Mutations in an antibody Fv against an archaeal DUF5659 domain-containing protein

Target, the DUF5659 domain-containing protein: MRKIFMKNKKKQVAISDFYLAAFLRAKGFRLLKVEWDKNNPHRAFFVFEDKEGRESLIENFLFGKAKIEPKSFISAIKELKQLLHSNL

Starting Fv, with heavy chain (HC) and light chain (LC) each numbered sequentially: VH: EVQLVESGGGLVQPGGSLRLSCAASGFFVGFHEMHWVRQAPGKGLEWVASIDLRDDIISYADSVKGRFTISADTSKNTAYLQMNSLRAEDTAVYYCARLHEGNEVVTIGGSYDDTSYWGQGTLVTVSS VL: DIQMTQSPSSLSASVGDRVTITCRASQSIDDDLAWYQQKPGKAPKLLIYSASTLESGVPSRFSGSRSGTDFTLTISSLQPEDFATYYCQQEYVDIDTFGQGTKVEIK

A model of the two together, with the target as the first chain:
């Protein structure tokens, strides 16, 4: 019996704003990859698996209505900074 | 700039072994499915193997299963193809590739584009 | 395994001609099909993904379409740089099967 797996296509959201990416990470979004901007070598895209509520979370962050536990946010910032300084 | 550079090709006798390397830059191999695709002289493209370290999924074409091993070393940002028990029909140019995944992506802040990247290829010749 | 049957194997055409290449999948693969162009001594270049989406920088004379398991690559007005071999590739399952190729030659 042969098993053939369908490719796992995921709905994704690519975020270039570092602190917005840290906010989504702290809200439990799964980070799928980090990819450098083709046109700007100092900018990364953080690509997350998309999930319900993303639009509302981003809107709240952009308009100053976001709520987050401060140490969770700090932890996400450190995680993403460490990933950027790894051997990429 | 994304770049893939294959190396390790050469002339080998039937039954021999070779290890191909694919050095990547501009992205992290641990975040992408990496592929080997070969092309025999004057023939079409044949997919050989893939590895996705995110899901620990490795796949092989039937023609190479049990003889070839794909691997990756994230510390060197390099994918490998170990080829054992080589046969004349394995003679080909071997390409390393990061293929388009076809995901639906919403981009916030800039322009993100997921595309295919290929190396220049490395020639493997298996003959007596 | 998903088999991709590409036709024709080769064709001869003149600059300005409309060229149509087809690829049939042995089972449903939704829109998960890519078209590649390859010139001698070069790596393949992605033209179209998801059956009909043009890759960035690819001229608009290239187009792709799907009808069931039949996929079509069309070049509306062939240019000198379009003489090459074209491959379809399914992206539906982990075993990434290519079609056998279609060589487009100068008449």
């Amino acid at each position: 019996m042969r098993k053939i797996f369908m490719k796992n296509k995921k709905k994704q959201v690519a975020i270039s704003d570092f602190y917005l990416a840290a906010f989504l990470r702290a809200k439990g979004f799964r980070l799928l990859k980090v990819e450098w901007d083709k046109n700007n070598p100092h900018r990364a895209f953080f690509v997350f698996e998309d999930k319900e509520g993303r639009e509302s979370l981003i809107e709240n962050f952009l308009f100053g209505k976001a709520k987050i536990e401060p140490k969770s946010f700090i932890s996400a910032i450190k995680e993403l900074k460490q990933l950027l300084h790894s051997n990429l | 700039e994304v770049q893939l550079v294959e190396s390790g090709g050469g002339l080998v006798q039937p039954g021999g072994s070779l290890r191909l390397s694919c050095a990547a830059s501009g992205f992290f191999v641990g975040f992408h499915e990496m592929h080997w695709v070969r092309q025999a002289p004057g023939k079409g493209l044949e997919w050989v193997a893939s590895i996705d370290l995110r899901d620990d999924i490795i796949s092989y074409a039937d023609s190479v299963k049990g003889r070839f091993t794909i691997s990756a070393d994230t510390s060197k940002n390099t994918a490998y193809l170990q080829m054992n028990s080589l046969r004349a029909e394995d003679t080909a140019v071997y390409y390393c590739a990061r293929l388009h995944e076809g995901n639906e992506v919403v981009t916030i802040g800039g322009s993100y584009d997921d595309t295919s990247y290929w190396g220049q290829g490395t020639l493997v010749t298996v003959s007596s | 395994d998903i088999q991709m049957t590409q036709s024709p194997s080769s064709l001869s055409a003149s600059v300005g001609d409309r060229v149509t290449i087809t690829c049939r999948a042995s089972q449903s693969i939704d829109d998960d099909l890519a078209w590649y162009q390859q010139k001698p001594g070069k790596a393949p270049k992605l033209l179209i993904y998801s059956a009909s989406t043009l890759e960035s920088g690819v001229p608009s004379r290239f187009s792709g379409s799907r009808s069931g398991t039949d996929f079509t690559l069309t070049i509306s007005s062939l240019q000198p740089e379009d003489f090459a071999t074209y491959y379809c590739q399914q992206e539906y399952v982990d075993i990434d099967t290519f079609g056998q190729g279609t060589k487009v030659e100068i008449k």

Every structure here was computed, and every verdict on binding comes from prediction rather than measurement.

Step 1. HC I108Y/LC E91N changed both CDR3 loops. HC Ile108 had packed against target Ile15 and Ile58, with backbone hydrogen bonds to Ala14 and Ser16, while LC Glu91 only grazed target Lys7. My read of the prediction was a probable gain in affinity, and the pair became the running best. HC Tyr108 kept those contacts, added target Val13 and Arg54, and hydrogen-bonded to the latter. LC Asn91 met target Lys7 and Lys9, although LC Asp32 lost its salt bridge to Lys9. The larger ring plausibly filled the space between target strand and helix better, but either mutation could have contributed.

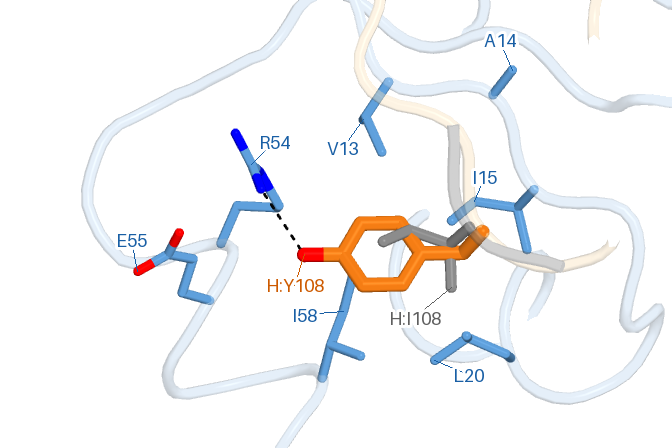
HC I108Y near target Val13, Ile15, Arg54 and Ile58, with the old side chain gray, the new one orange and target residues blue. In every panel, a dashed line is a polar contact in that particular model; the text counts only contacts that most of the models share.

Step 2. HC H32Y replaced a CDR-H1 histidine that lay against target Lys33. In the model it seemed to help binding, and it was carried forward. The tyrosine still rested on Lys33 and added hydrogen bonds to target Glu35 and the Val34 backbone, probably because its longer, hydroxyl-tipped side chain could reach them. The LC Asp32 salt bridge also returned.

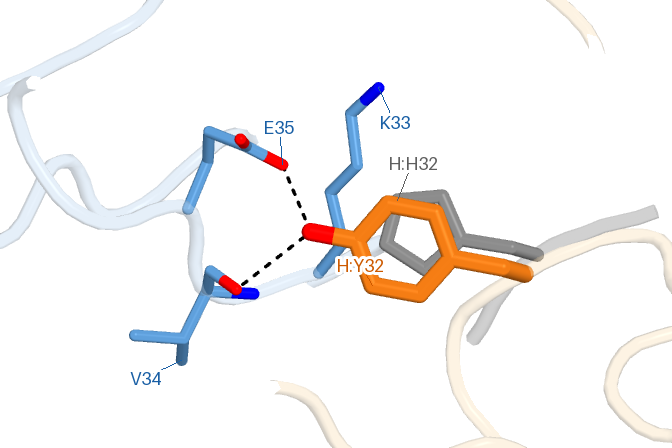
HC H32Y beside target Lys33, Val34 and Glu35.

Step 3. HC F27G removed a CDR-H1 ring that had no steady contact with the target. For predicted binding it was neutral, and the running best stood. HC Gly27 formed a backbone hydrogen bond with target Asn87, while HC Phe31 lost its packing on target Lys33 and Val34. These changes may have cancelled out.

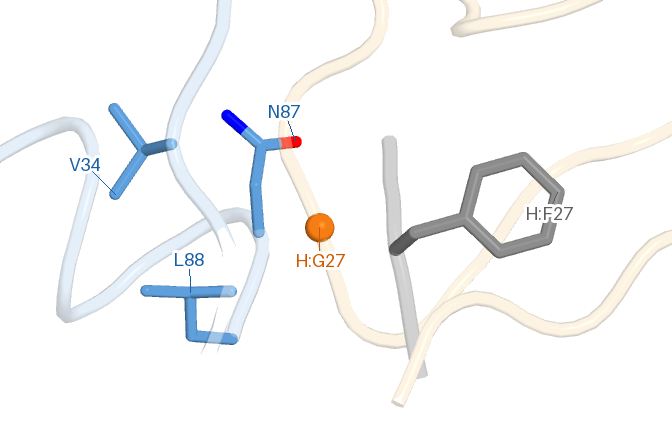
HC F27G with target Val34, Asn87 and Leu88.

Step 4. HC G26N/V105W altered a CDR-H1 glycine that brushed target Trp36 and a CDR-H3 valine that sat against target Gln12. The variant showed a large predicted affinity loss and was dropped. It could not be placed on the target with confidence, so no contacts explained the result. Tryptophan may have been too bulky, or the glycine may have been needed for loop shape.

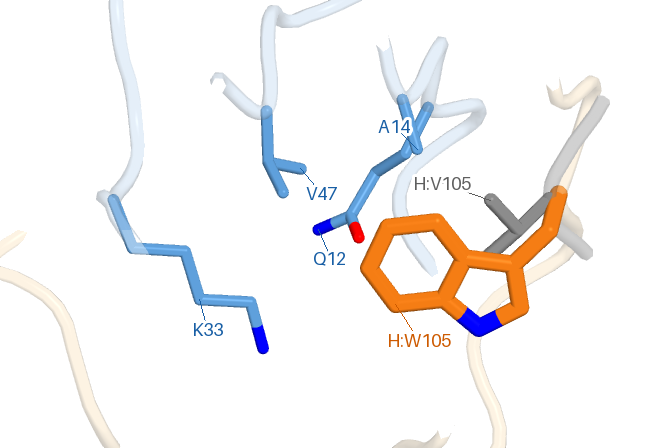
HC V105W with target Gln12, Ala14, Lys33 and Val47.

Step 5. HC F31A/G109Y changed CDR-H1 Phe31, which covered target Leu32, Lys33, Val34 and Leu83, and CDR-H3 Gly109, whose backbone bonded to target Ser16. I read the prediction as a large loss in affinity, and neither mutation was kept. HC Ala31 reached only Lys33, while HC Tyr109 retained the Ser16 bond and leaned on target Asp17. HC Asp55 also lost its salt bridge to target Arg30. Uncovering the hydrophobic patch was a plausible cost, though replacing the glycine may also have mattered.

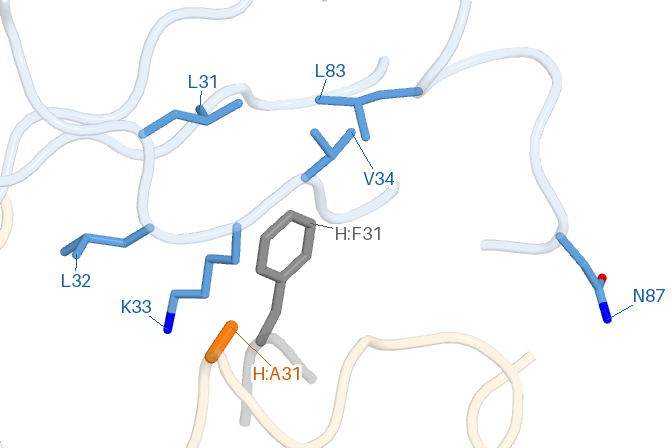
HC F31A with target Leu32, Lys33, Val34 and Leu83.

Step 6. HC S111T/Y112I changed neighbors in CDR-H3. HC Ser111 skimmed target Asp37 and Phe45, whereas HC Tyr112 lay across target Ala14, Glu35, Phe45 and Val47 and hydrogen-bonded to Lys33. The pair seemed to hurt modelled binding and was set aside. HC Thr111 stayed peripheral, and HC Ile112 kept only Glu35 and Phe45. Losing the broad ring and its hydroxyl was the likelier cause, though it was not tested alone.

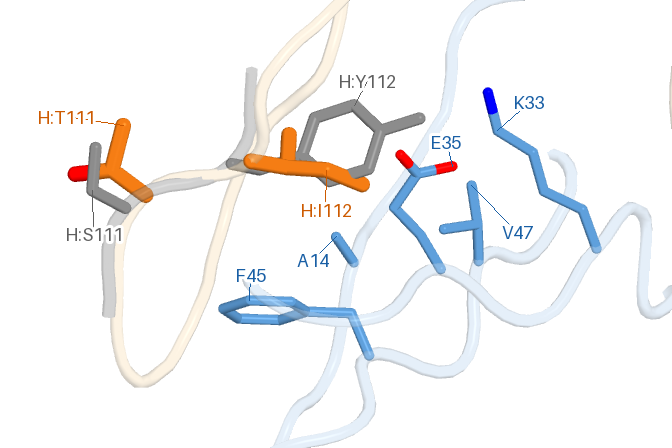
HC S111T/Y112I with target Ala14, Lys33, Glu35, Phe45 and Val47.

Step 7. LC Y92I replaced a CDR-L3 tyrosine that packed against target Met6 and shared a backbone hydrogen bond with Lys7. The predicted effect on binding was neutral, leaving the running best unchanged. Isoleucine preserved both interactions, suggesting that this position did not need a ring.

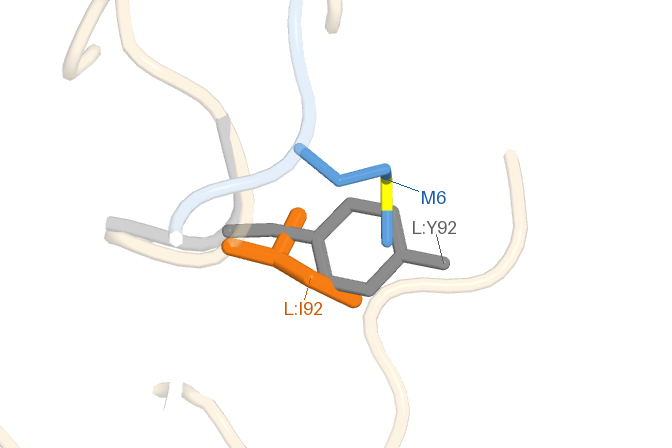
LC Y92I beside target Met6.

Step 8. HC Y108N/LC Y92I combined that mutation at the target Met6 contact with replacement of the tyrosine lying against target Val13, Ile15, Arg54 and Ile58. Predicted affinity fell, and the variant was discarded. The pose shifted: HC Asn108 met target Ser16, Asp17 and Arg43 instead, and LC Ile92 bonded to the target Lys9 backbone. Since LC Y92I alone had been neutral, the likely cause was that asparagine was too small and polar to fill the tyrosine's site.

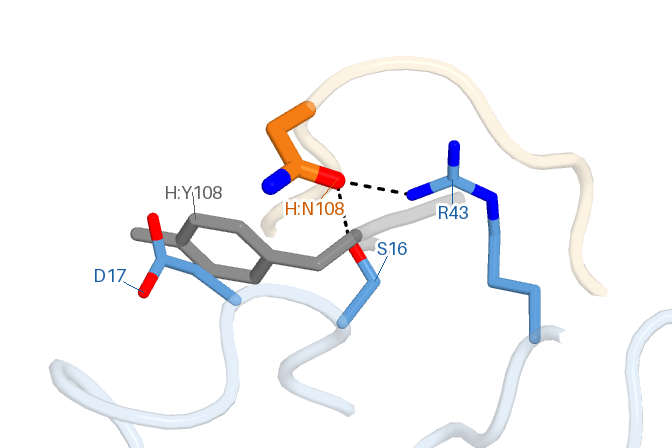
HC Y108N with target Ser16, Asp17 and Arg43, the old binder laid onto the new pose.

Step 9. HC Y108D/LC N91Q replaced the same tyrosine and the asparagine that packed against target Lys7 and hydrogen-bonded to Lys9. My reading was a probable loss in computed affinity, so the running best stayed. HC Asp108 made polar contacts with target Ser16 and Asp17 but no longer packed against Val13, Arg54 or Ile58. LC Gln91 lost the Lys9 bonds. Both could have contributed, and the result fitted a preference for hydrophobic bulk at HC 108.

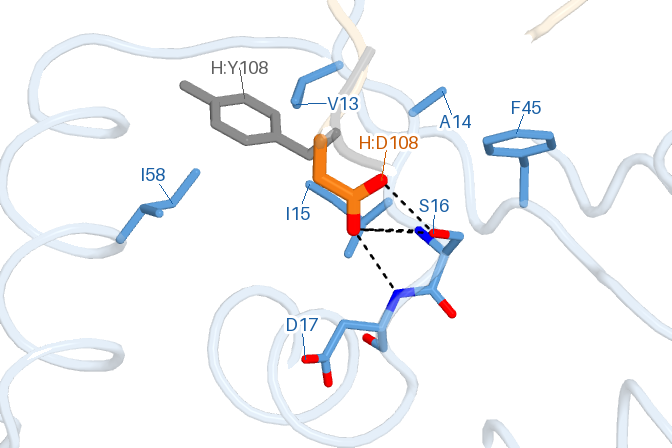
HC Y108D with target Val13, Ile15, Ser16, Asp17 and Ile58.

Step 10. HC G110E added a side chain where CDR-H3 passed lightly over target Arg43 and Phe45. It appeared to weaken predicted binding and was not kept. The glutamate packed against both and formed a salt bridge with Arg43, but HC Tyr108 lost its backbone bonds to target Ser16 and HC Thr107 left Phe45. The glycine probably allowed a loop shape worth more than the new charge pair.

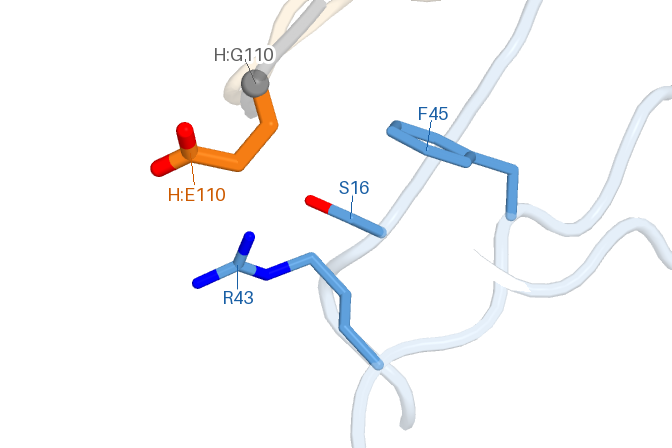
HC G110E with target Ser16, Arg43 and Phe45.

Step 11. HC Y32G/S111Y removed the tyrosine contacting target Lys33, Val34 and Glu35 and enlarged the serine skimming target Asp37 and Phe45. For modelled binding the combination was neutral, and it was not adopted. Neither new residue made much contact, but HC Gly26, Phe27 and Phe28 picked up target Trp36, Glu35 and Leu83, respectively. CDR-H1 may have compensated by settling differently.

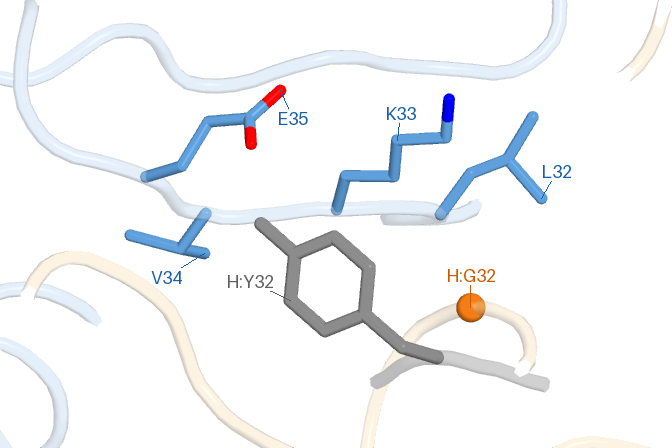
HC Y32G with target Leu32, Lys33, Val34 and Glu35.

Step 12. HC G109A/LC D96H changed the glycine bonded to target Ser16 and a CDR-L3 aspartate salt-bridged to target Lys7. The variant gave a large predicted affinity loss and was dropped. LC His96 touched Lys7 without the salt bridge. HC Ala109 lost the Ser16 bond, and HC Tyr108 lost backbone pairing with target Ala14 and Ser16. A disturbed loop, the missing charge, or both could have been responsible.

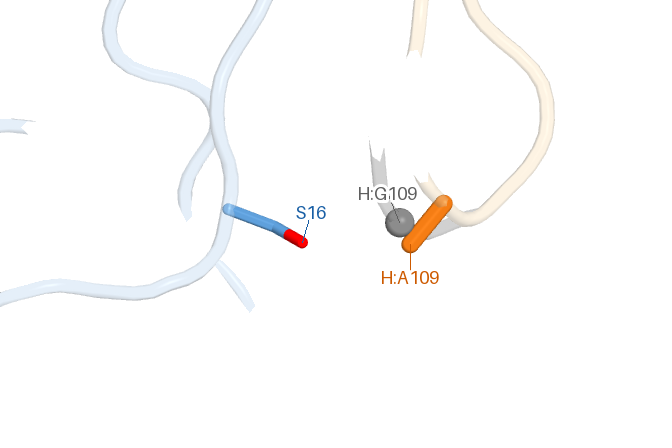
HC G109A beside target Ser16.

Step 13. HC N103Q lengthened a CDR-H3 residue resting on target Gln12. I read the prediction as probably no real difference, and the running best stood. Glutamine additionally reached target Lys9 and the Asn8 backbone. Such contacts on a likely flexible loop may have been worth little.

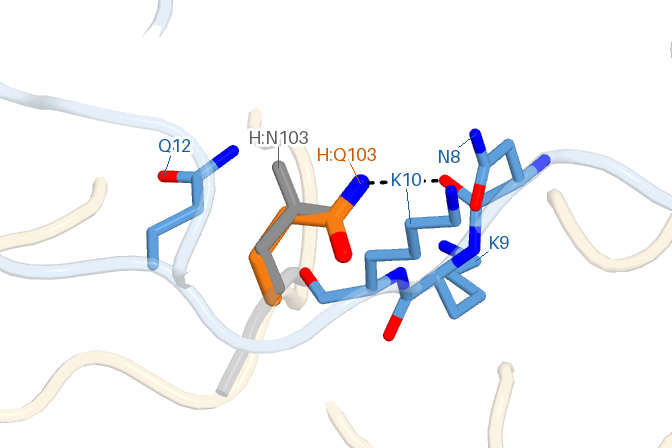
HC N103Q with target Asn8, Lys9, Lys10 and Gln12.

Step 14. HC V106E/S111N changed a CDR-H3 valine, which paired by its backbone with target Gln12 and Ala14 and packed against Arg54, and the peripheral serine near target Phe45. The pair seemed to help computed binding and became the running best. The contacts hardly changed and did not explain the gain. Glutamate may have suited the positive charge of nearby target Lys11 and Arg54, but neither mutation was tested alone.

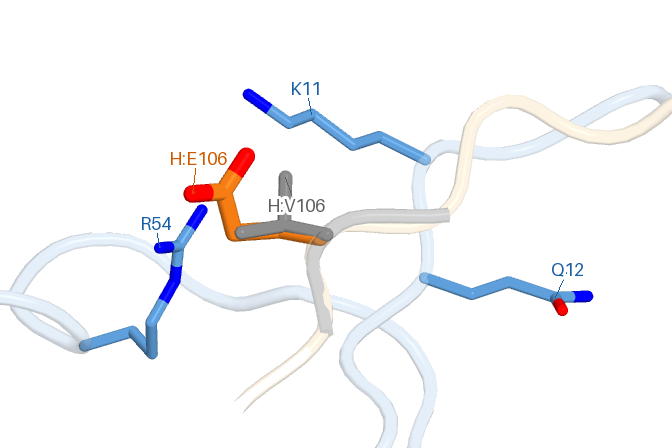
HC V106E with target Lys11, Gln12 and Arg54.

Step 15. HC N103T/LC Y92R replaced the asparagine touching target Gln12 and the Lys10 backbone, and the tyrosine contacting target Met6 and Lys7. The pair was predicted to benefit binding and was kept. HC Thr103 packed against target Lys9 and Gln12, while LC Arg92 preserved the tyrosine's contacts. HC Glu101 gained a hydrogen bond to target Gln12, and HC Glu106 a salt bridge to target Lys11. A better-seated CDR-H3 was a possible reason, though the credit could not be divided.

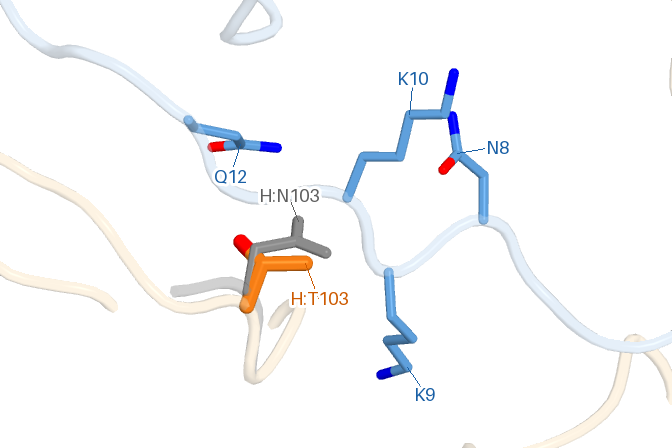
HC N103T with target Asn8, Lys9, Lys10 and Gln12.

The best design overall carried HC H32Y/N103T/V106E/I108Y/S111N and LC E91N/Y92R. Its interface was modelled with confidence, and its predicted binding was far better than at the start.

Final Fv: VH: EVQLVESGGGLVQPGGSLRLSCAASGFFVGFYEMHWVRQAPGKGLEWVASIDLRDDIISYADSVKGRFTISADTSKNTAYLQMNSLRAEDTAVYYCARLHEGTEVETYGGNYDDTSYWGQGTLVTVSS VL: DIQMTQSPSSLSASVGDRVTITCRASQSIDDDLAWYQQKPGKAPKLLIYSASTLESGVPSRFSGSRSGTDFTLTISSLQPEDFATYYCQQNRVDIDTFGQGTKVEIK

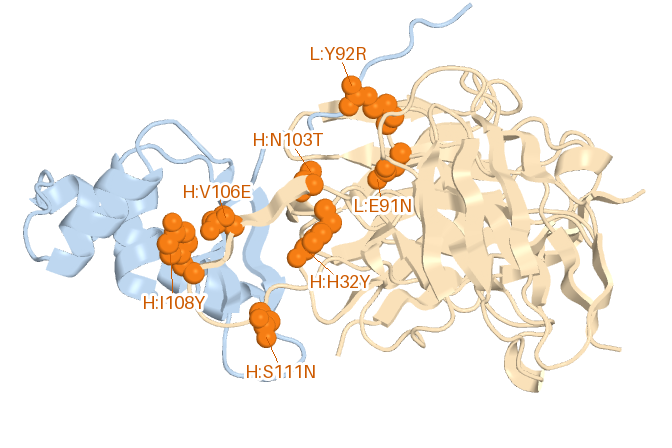
The final complex, with the target pale blue, the binder pale orange and side chains that differ from the start shown as orange spheres.

The predictions favored a CDR-H3 whose backbone, at HC 104, 106 and 108, paired with the target from Gln12 to Ser16. They favored large aromatic side chains at three anchors: HC Tyr108 between target Ile15 and Ile58, HC Tyr112 over target Ala14, Phe45 and Val47, and HC Phe31 against target Val34 and Leu83. HC Tyr32 improved on histidine, although it was dispensable in one combination.

Around these anchors, the favored design met target lysines with acids: LC Asp96 and HC Glu33 at Lys7, LC Asp32 at Lys9, HC Glu104 and Glu106 at Lys11, HC Glu101 at Lys33, and HC Asp113 at Lys38. LC Asn91 supplied hydrogen bonds to target Lys9, while HC 103, HC 111 and LC 92 tolerated varied side chains.

The predictions argued against small polar residues at HC 108 and against trading HC Gly110 for a salt bridge. On evidence from paired mutations only, they also discouraged shrinking HC Phe31 or Tyr112, replacing HC Gly109 or LC Asp96, and combining HC G26N with V105W.